Scientist: The target is cytidine deaminase: MTTTKKMIAAAREAASLAYVPYSHFPVGAAFHTTDGRIITGCNIENASFGLSNCAERTAIFKAISEGLKDFDALYVFGETEEPISPCGACRQVIAEFCPADMPVFLISKNDNVKETSVEELLPYSFKNLD

The starting design is an 81-residue minibinder: GEVARLKRELREAIARAERIRARFPLEEIAYAMLDLMAGNLKIHLKGVERTPDGLISEEHIRDIEAYIQHLRQRMDFYENQ

Where do they meet?

Colleague: The binder's second and third helices cover a target helix running through Lys6 to Leu17, the loop carrying Tyr19, and a strand from Gly36 to Cys42. All structures and binding outcomes here are computer predictions, not measurements.

Scientist: Take a variant with alanine 32 to tryptophan, histidine 44 to isoleucine and isoleucine 64 to tyrosine.

Colleague: Binder Ala32 rests on target Ile38, its backbone hydrogen-bonded to Thr40. Binder His44 meets target Tyr19, which binder Ile64 only grazes. The variant underperforms badly in silico, with no reliable placement. Tryptophan may crowd the strand, though the swaps can't be separated.

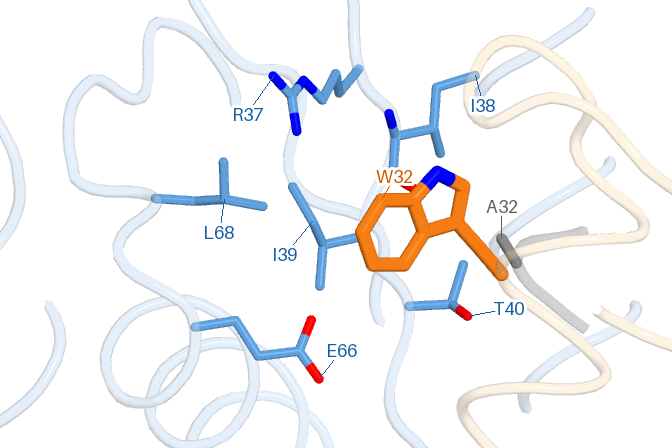
Alanine 32 to tryptophan near target Ile38 and Thr40, with the old side chain gray, the new one orange and target residues blue. Dashes in these pictures mark polar contacts in a single prediction; the discussion ignores those that don't recur across predictions.

Scientist: What about tyrosine 67 to phenylalanine?

Colleague: This third-helix tyrosine lies against target Tyr19 and hydrogen-bonds to the Leu17 backbone. The swap is computed to be strongly unfavorable, leaving the binder's position uncertain. Only a hydroxyl is removed, so its hydrogen bond probably matters.

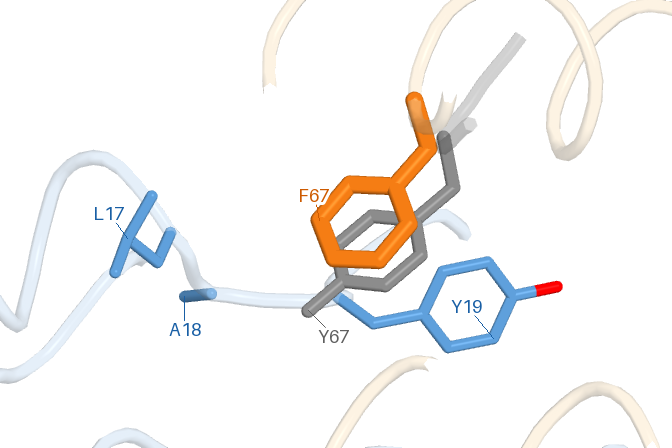
Tyrosine 67 to phenylalanine beside target Leu17 and Tyr19.

Scientist: And methionine 33 to glutamate?

Colleague: From the second helix, the methionine covers target Ala10, Glu13, Ala14, Leu17 and Thr40. Glutamate underperforms severely in silico, and no convincing complex forms. It would likely bury a negative charge beside the target's own Glu13.

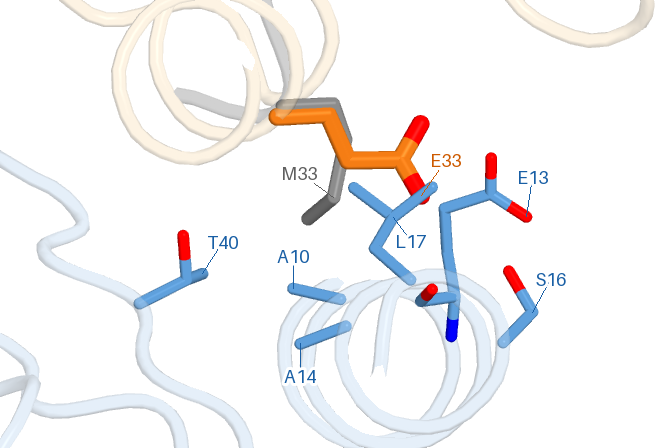
Methionine 33 to glutamate, overlaid on the parent's pose near target Glu13 and Leu17.

Scientist: Arginine 74 to tyrosine?

Colleague: The arginine forms a salt bridge with target Glu13 and leans on Leu17. Replacing it is computed to be highly unfavorable. No dependable arrangement emerges, plausibly because tyrosine cannot supply the complementary charge.

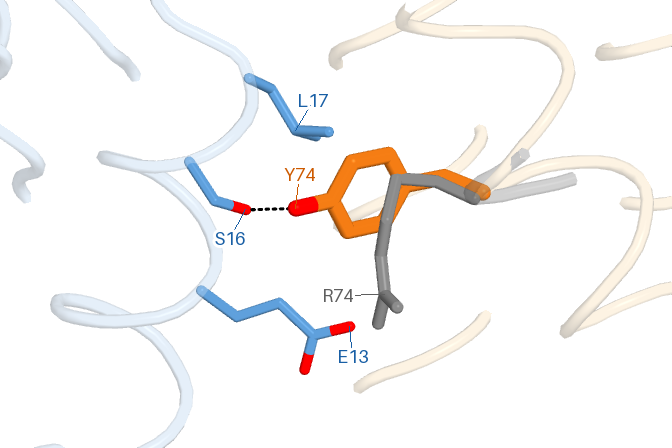
Arginine 74 to tyrosine near target Glu13 and Leu17.

Scientist: How does aspartate 63 to asparagine fare?

Colleague: The aspartate, on the third helix, touches target Tyr19. This variant outperforms the start in silico and becomes the parent sequence. Asparagine contacts both Tyr19 and Pro21, while binder Glu27 gains a backbone hydrogen bond to target Lys6. A neutral amide may sit more comfortably against those rings than a charge does.

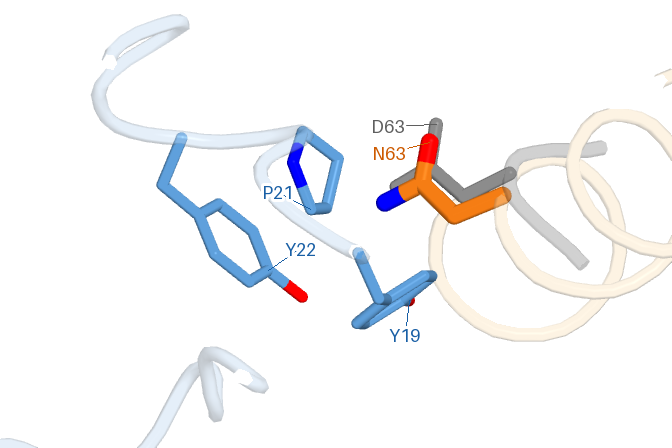
Aspartate 63 to asparagine beside target Tyr19 and Pro21.

Scientist: Tyrosine 78 to lysine?

Colleague: The tyrosine hydrogen-bonds to target Glu13. In silico, lysine underperforms by a wide margin, with no trustworthy placement. An opposite charge apparently cannot substitute for the ring's shape and reach.

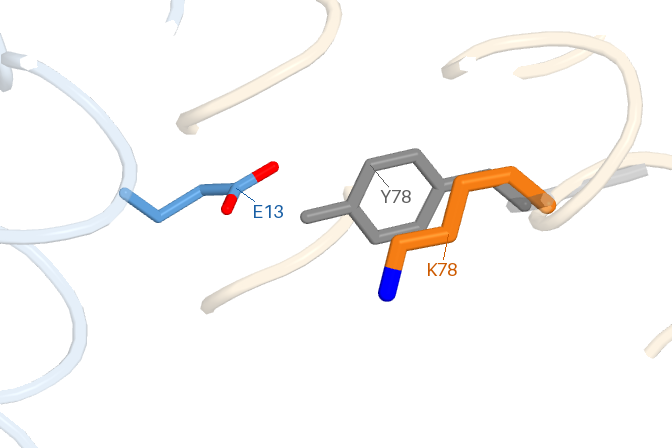
Tyrosine 78 to lysine, overlaid on the parent's pose near target Glu13.

Scientist: What happens with glutamate 59 to phenylalanine?

Colleague: The glutamate just brushes target Tyr22. The swap is computed to be very unfavorable, and the complex becomes uncertain. Such a marginal contact doesn't explain the result.

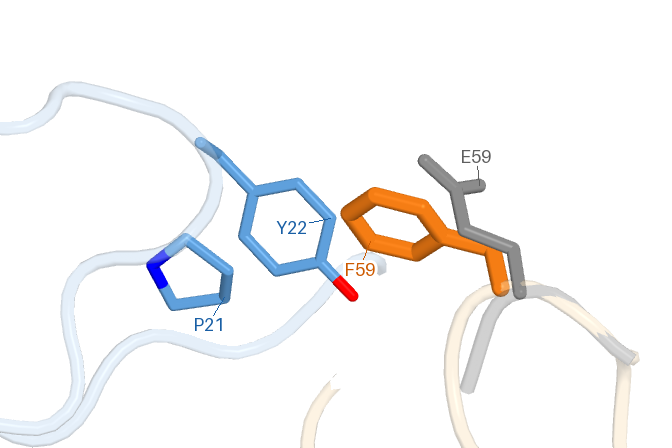
Glutamate 59 to phenylalanine, superimposed on the parent near target Pro21 and Tyr22.

Scientist: And alanine 32 to glutamine?

Colleague: That alanine sits against target Ile38 and Thr40. Glutamine underperforms heavily in silico. It touches target Ile38 and Ile39, but the backbone hydrogen bond to Thr40 disappears, as does binder Glu27's bond to target Lys6. The longer side chain probably pushes the helix out of position.

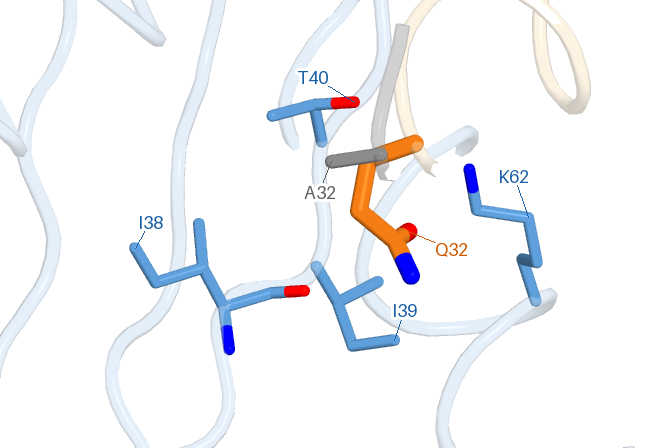
Alanine 32 to glutamine beside target Ile38, Ile39 and Thr40.

Scientist: Consider leucine 26 to phenylalanine, alanine 32 to glycine and asparagine 40 to aspartate.

Colleague: The leucine, in a loop, contacts target Arg37, the alanine meets the strand, and the asparagine touches target Ile44. Together the swaps are computed to be strongly unfavorable, giving no credible complex. Glycine could loosen the helix, or aspartate could sit poorly against a hydrophobic neighbor, but neither effect is isolated.

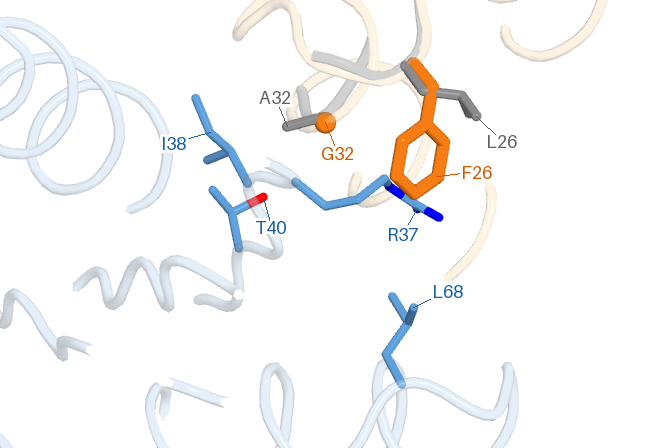
Leucine 26 to phenylalanine and alanine 32 to glycine, superimposed on the parent near target Arg37 and Ile38.

Scientist: What about leucine 26 to lysine, isoleucine 29 to valine and methionine 33 to leucine?

Colleague: The leucine meets target Arg37, the isoleucine Lys6 and Ala10, and the methionine currently Ala10, Glu13, Leu17 and Thr40. The combination is computed to be favorable and becomes the parent sequence. Binder Lys26 adds a backbone hydrogen bond to target Arg37, valine keeps the same partners, and binder Leu33 trades target Ala10 for Ala14. Binder Glu27 and Tyr78 lose their hydrogen bonds to the target. A better fit along the strand and helix may compensate, though no single swap earns the credit.

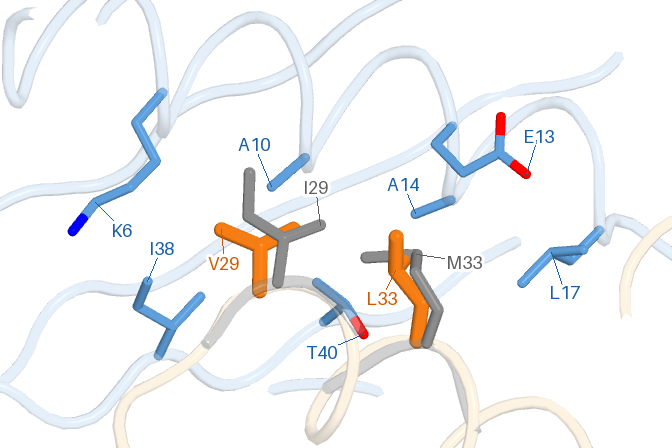
Methionine 33 to leucine and isoleucine 29 to valine near target Lys6, Ala10 and Ala14.

Scientist: Alanine 32 to methionine?

Colleague: The alanine still touches target Ile38 and bonds to Thr40. Methionine greatly underperforms in silico, without a settled position on the target. Even a flexible, hydrophobic side chain seems too large here.

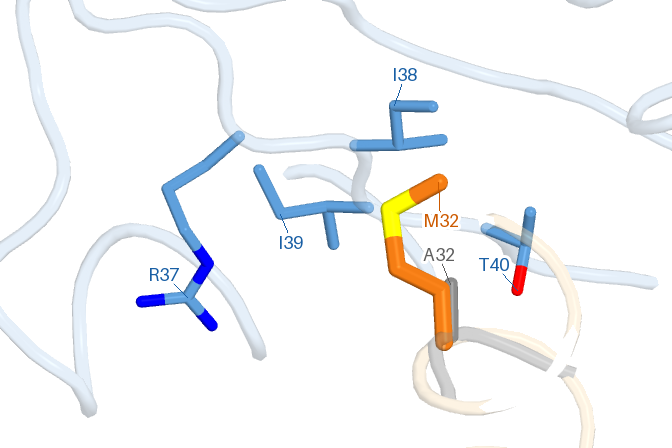
Alanine 32 to methionine, overlaid on the parent's pose near target Ile38 and Thr40.

Scientist: Take leucine 36 to histidine, asparagine 63 to leucine and tyrosine 78 to arginine.

Colleague: The leucine nestles among target Ala14, Leu17, Thr40, Gly41 and Cys42. The asparagine meets target Tyr19 and Pro21, and the tyrosine now only skims Glu13. This variant is computed to be highly unfavorable and cannot be placed reliably. A polar ring in leucine's snug pocket is one possible cause.

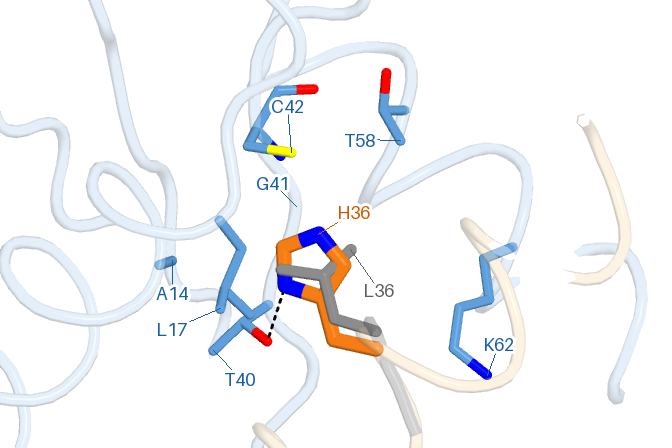
Leucine 36 to histidine among target Ala14, Leu17 and Cys42.

Scientist: And methionine 37 to valine, histidine 60 to valine and tyrosine 78 to glutamate?

Colleague: The methionine lies on target Leu17, while the histidine and tyrosine graze Tyr19 and Glu13, respectively. The variant underperforms in silico. Binder Val37 retains its partner, Val60 brushes target Tyr22, and the glutamate makes no lasting contact. Binder Tyr67 gains target Ala18, but binder Leu33 loses target Thr40, and binder Lys26 nears the likewise positive target Arg37. Lost packing and repulsion may both contribute.

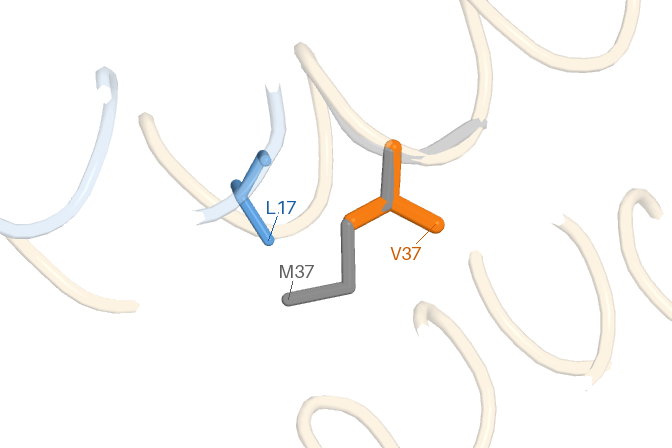
Methionine 37 to valine beside target Leu17.

Scientist: How about alanine 4 to glutamate, glutamate 27 to asparagine and alanine 32 to asparagine?

Colleague: Binder Ala4 has no steady partner, Glu27 skims target Gly36 through Ile38, and binder Ala32 holds its place on the strand. In silico, the set underperforms sharply. Positions 4 and 27 still contribute little contact. Binder Asn32 keeps the bond to target Thr40 and adds one to the Ile38 backbone, but binder Lys26 loses its hold on target Arg37. The added hydrogen bond may come at the cost of displacing the loop.

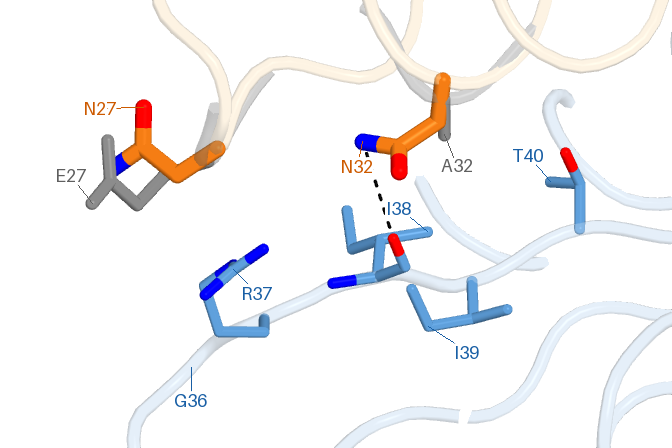
Alanine 32 to asparagine and glutamate 27 to asparagine along target Gly36 through Thr40.

Scientist: Histidine 60 to glutamate?

Colleague: The histidine scarcely reaches target Tyr19. Glutamate outperforms it in silico and joins the parent sequence. Its own contact stays faint, but binder Asn40 now hydrogen-bonds to the backbone of target Leu17, and binder Tyr67 settles against that leucine. The benefit looks indirect, perhaps from a small shift of the helices.

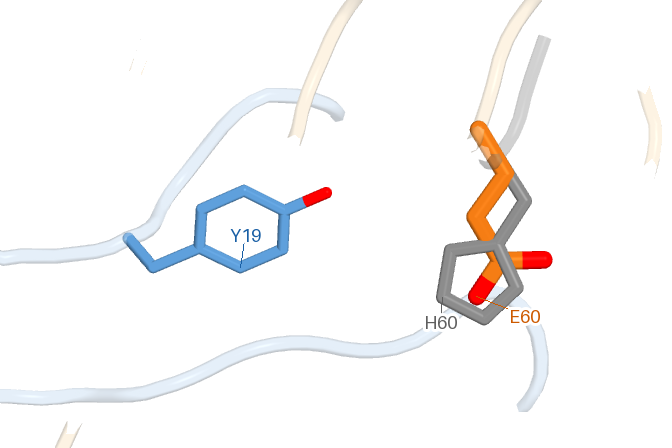
Histidine 60 to glutamate near target Tyr19.

Scientist: What of leucine 36 to glutamate, glutamate 60 to aspartate and arginine 74 to glutamate?

Colleague: The leucine fills the pocket by target Ala14 and Cys42, the glutamate brushes Tyr19, and the arginine pairs with Glu13. The combination is computed to be very unfavorable, with no convincing docking. Burying a charge and turning a salt bridge into repulsion are both plausible causes.

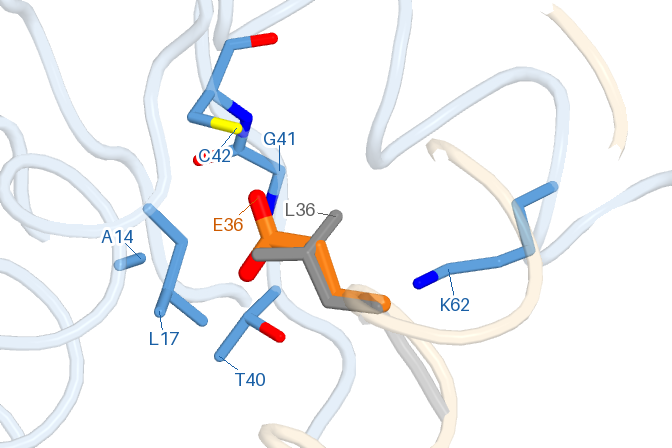
Leucine 36 to glutamate, superimposed on the parent near target Ala14, Leu17 and Cys42.

Scientist: Leucine 33 to lysine?

Colleague: The leucine contacts target Glu13, Ala14, Leu17 and Thr40. Lysine underperforms drastically in silico, leaving the placement unresolved. Since glutamate fares similarly, this patch seems to reject either charge.

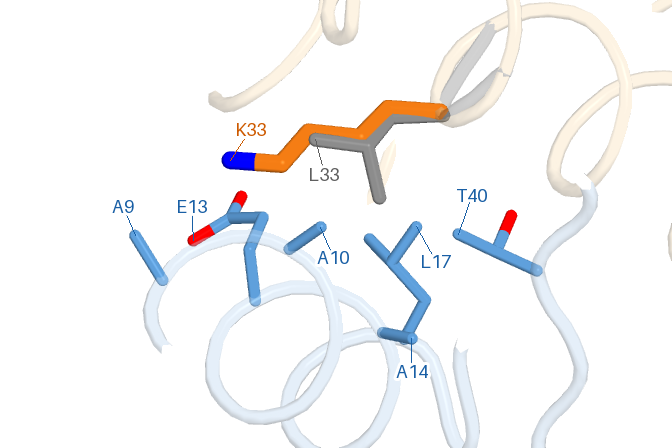
Leucine 33 to lysine, overlaid on the parent's pose near target Glu13 and Ala14.

Scientist: And leucine 55 to methionine?

Colleague: This loop residue has no lasting contact with the target. The swap is computed to be about neutral, so the parent sequence stays. Methionine finds no partner either, which probably explains why.

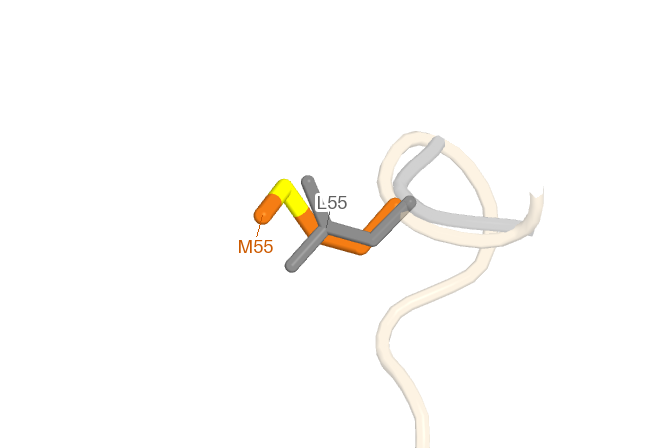
Leucine 55 to methionine, with no target residue close enough to draw.

Scientist: What about glutamate 18 to arginine, leucine 33 to isoleucine and leucine 55 to methionine?

Colleague: Of these, only binder Leu33 steadily engages the target, spanning its helix and strand. The variant is computed to be unfavorable. Isoleucine keeps target Glu13 and Ala14 but loses Leu17 and Thr40, although binder Tyr78 regains its bond to target Glu13. The other swapped residues remain unengaged. Branching nearer the backbone may spoil the fit, though that swap isn't isolated.

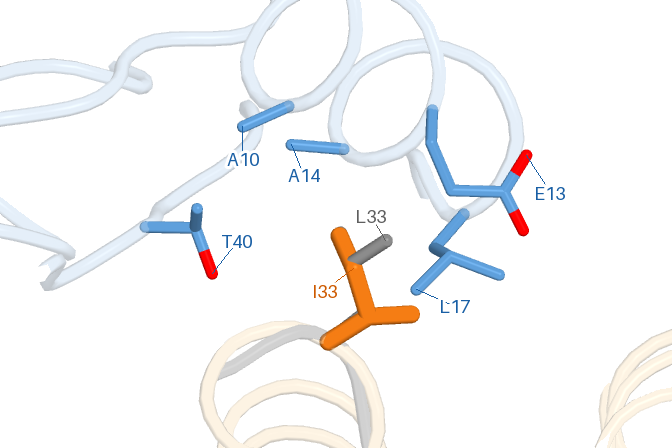
Leucine 33 to isoleucine near target Ala14, Leu17 and Thr40.

Scientist: Which design comes out best overall?

Colleague: The one carrying leucine 26 to lysine, isoleucine 29 to valine, methionine 33 to leucine, histidine 60 to glutamate and aspartate 63 to asparagine. It far outperforms the start in silico, and its predicted interface is confident: GEVARLKRELREAIARAERIRARFPKEEVAYALLDLMAGNLKIHLKGVERTPDGLISEEEIRNIEAYIQHLRQRMDFYENQ

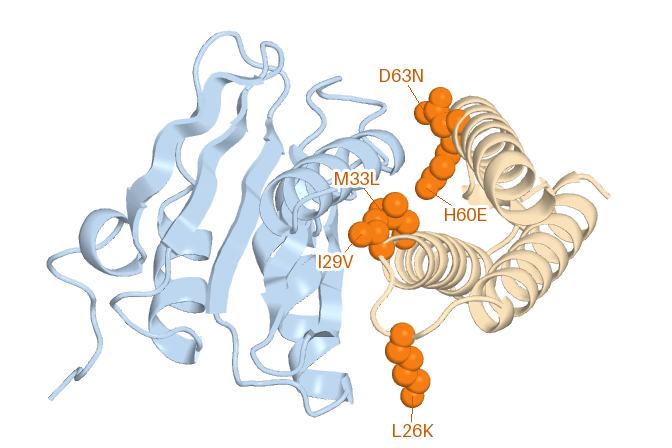
The whole final complex, with the target pale blue, the binder pale orange and side chains that differ from the start as orange spheres.

Scientist: So what does this target want from a binder?

Colleague: The predictions favor a hydrophobic center, with binder Leu33, Leu36 and Met37 around target Leu17, and a small Ala32 against the strand. Around it, they favor binder Tyr67, Asn40 and His70 hydrogen-bonding to the target backbone, and salt bridges from binder Arg74 and Asp35 to target Glu13 and Lys62, respectively. Near target Tyr19, they prefer a neutral asparagine at binder position 63 and glutamate at 60. They argue against enlarging residue 32, putting charge at 33 or probably 36, removing the hydroxyl at 67 or the positive charge at 74, and trading Tyr78 for a charged residue.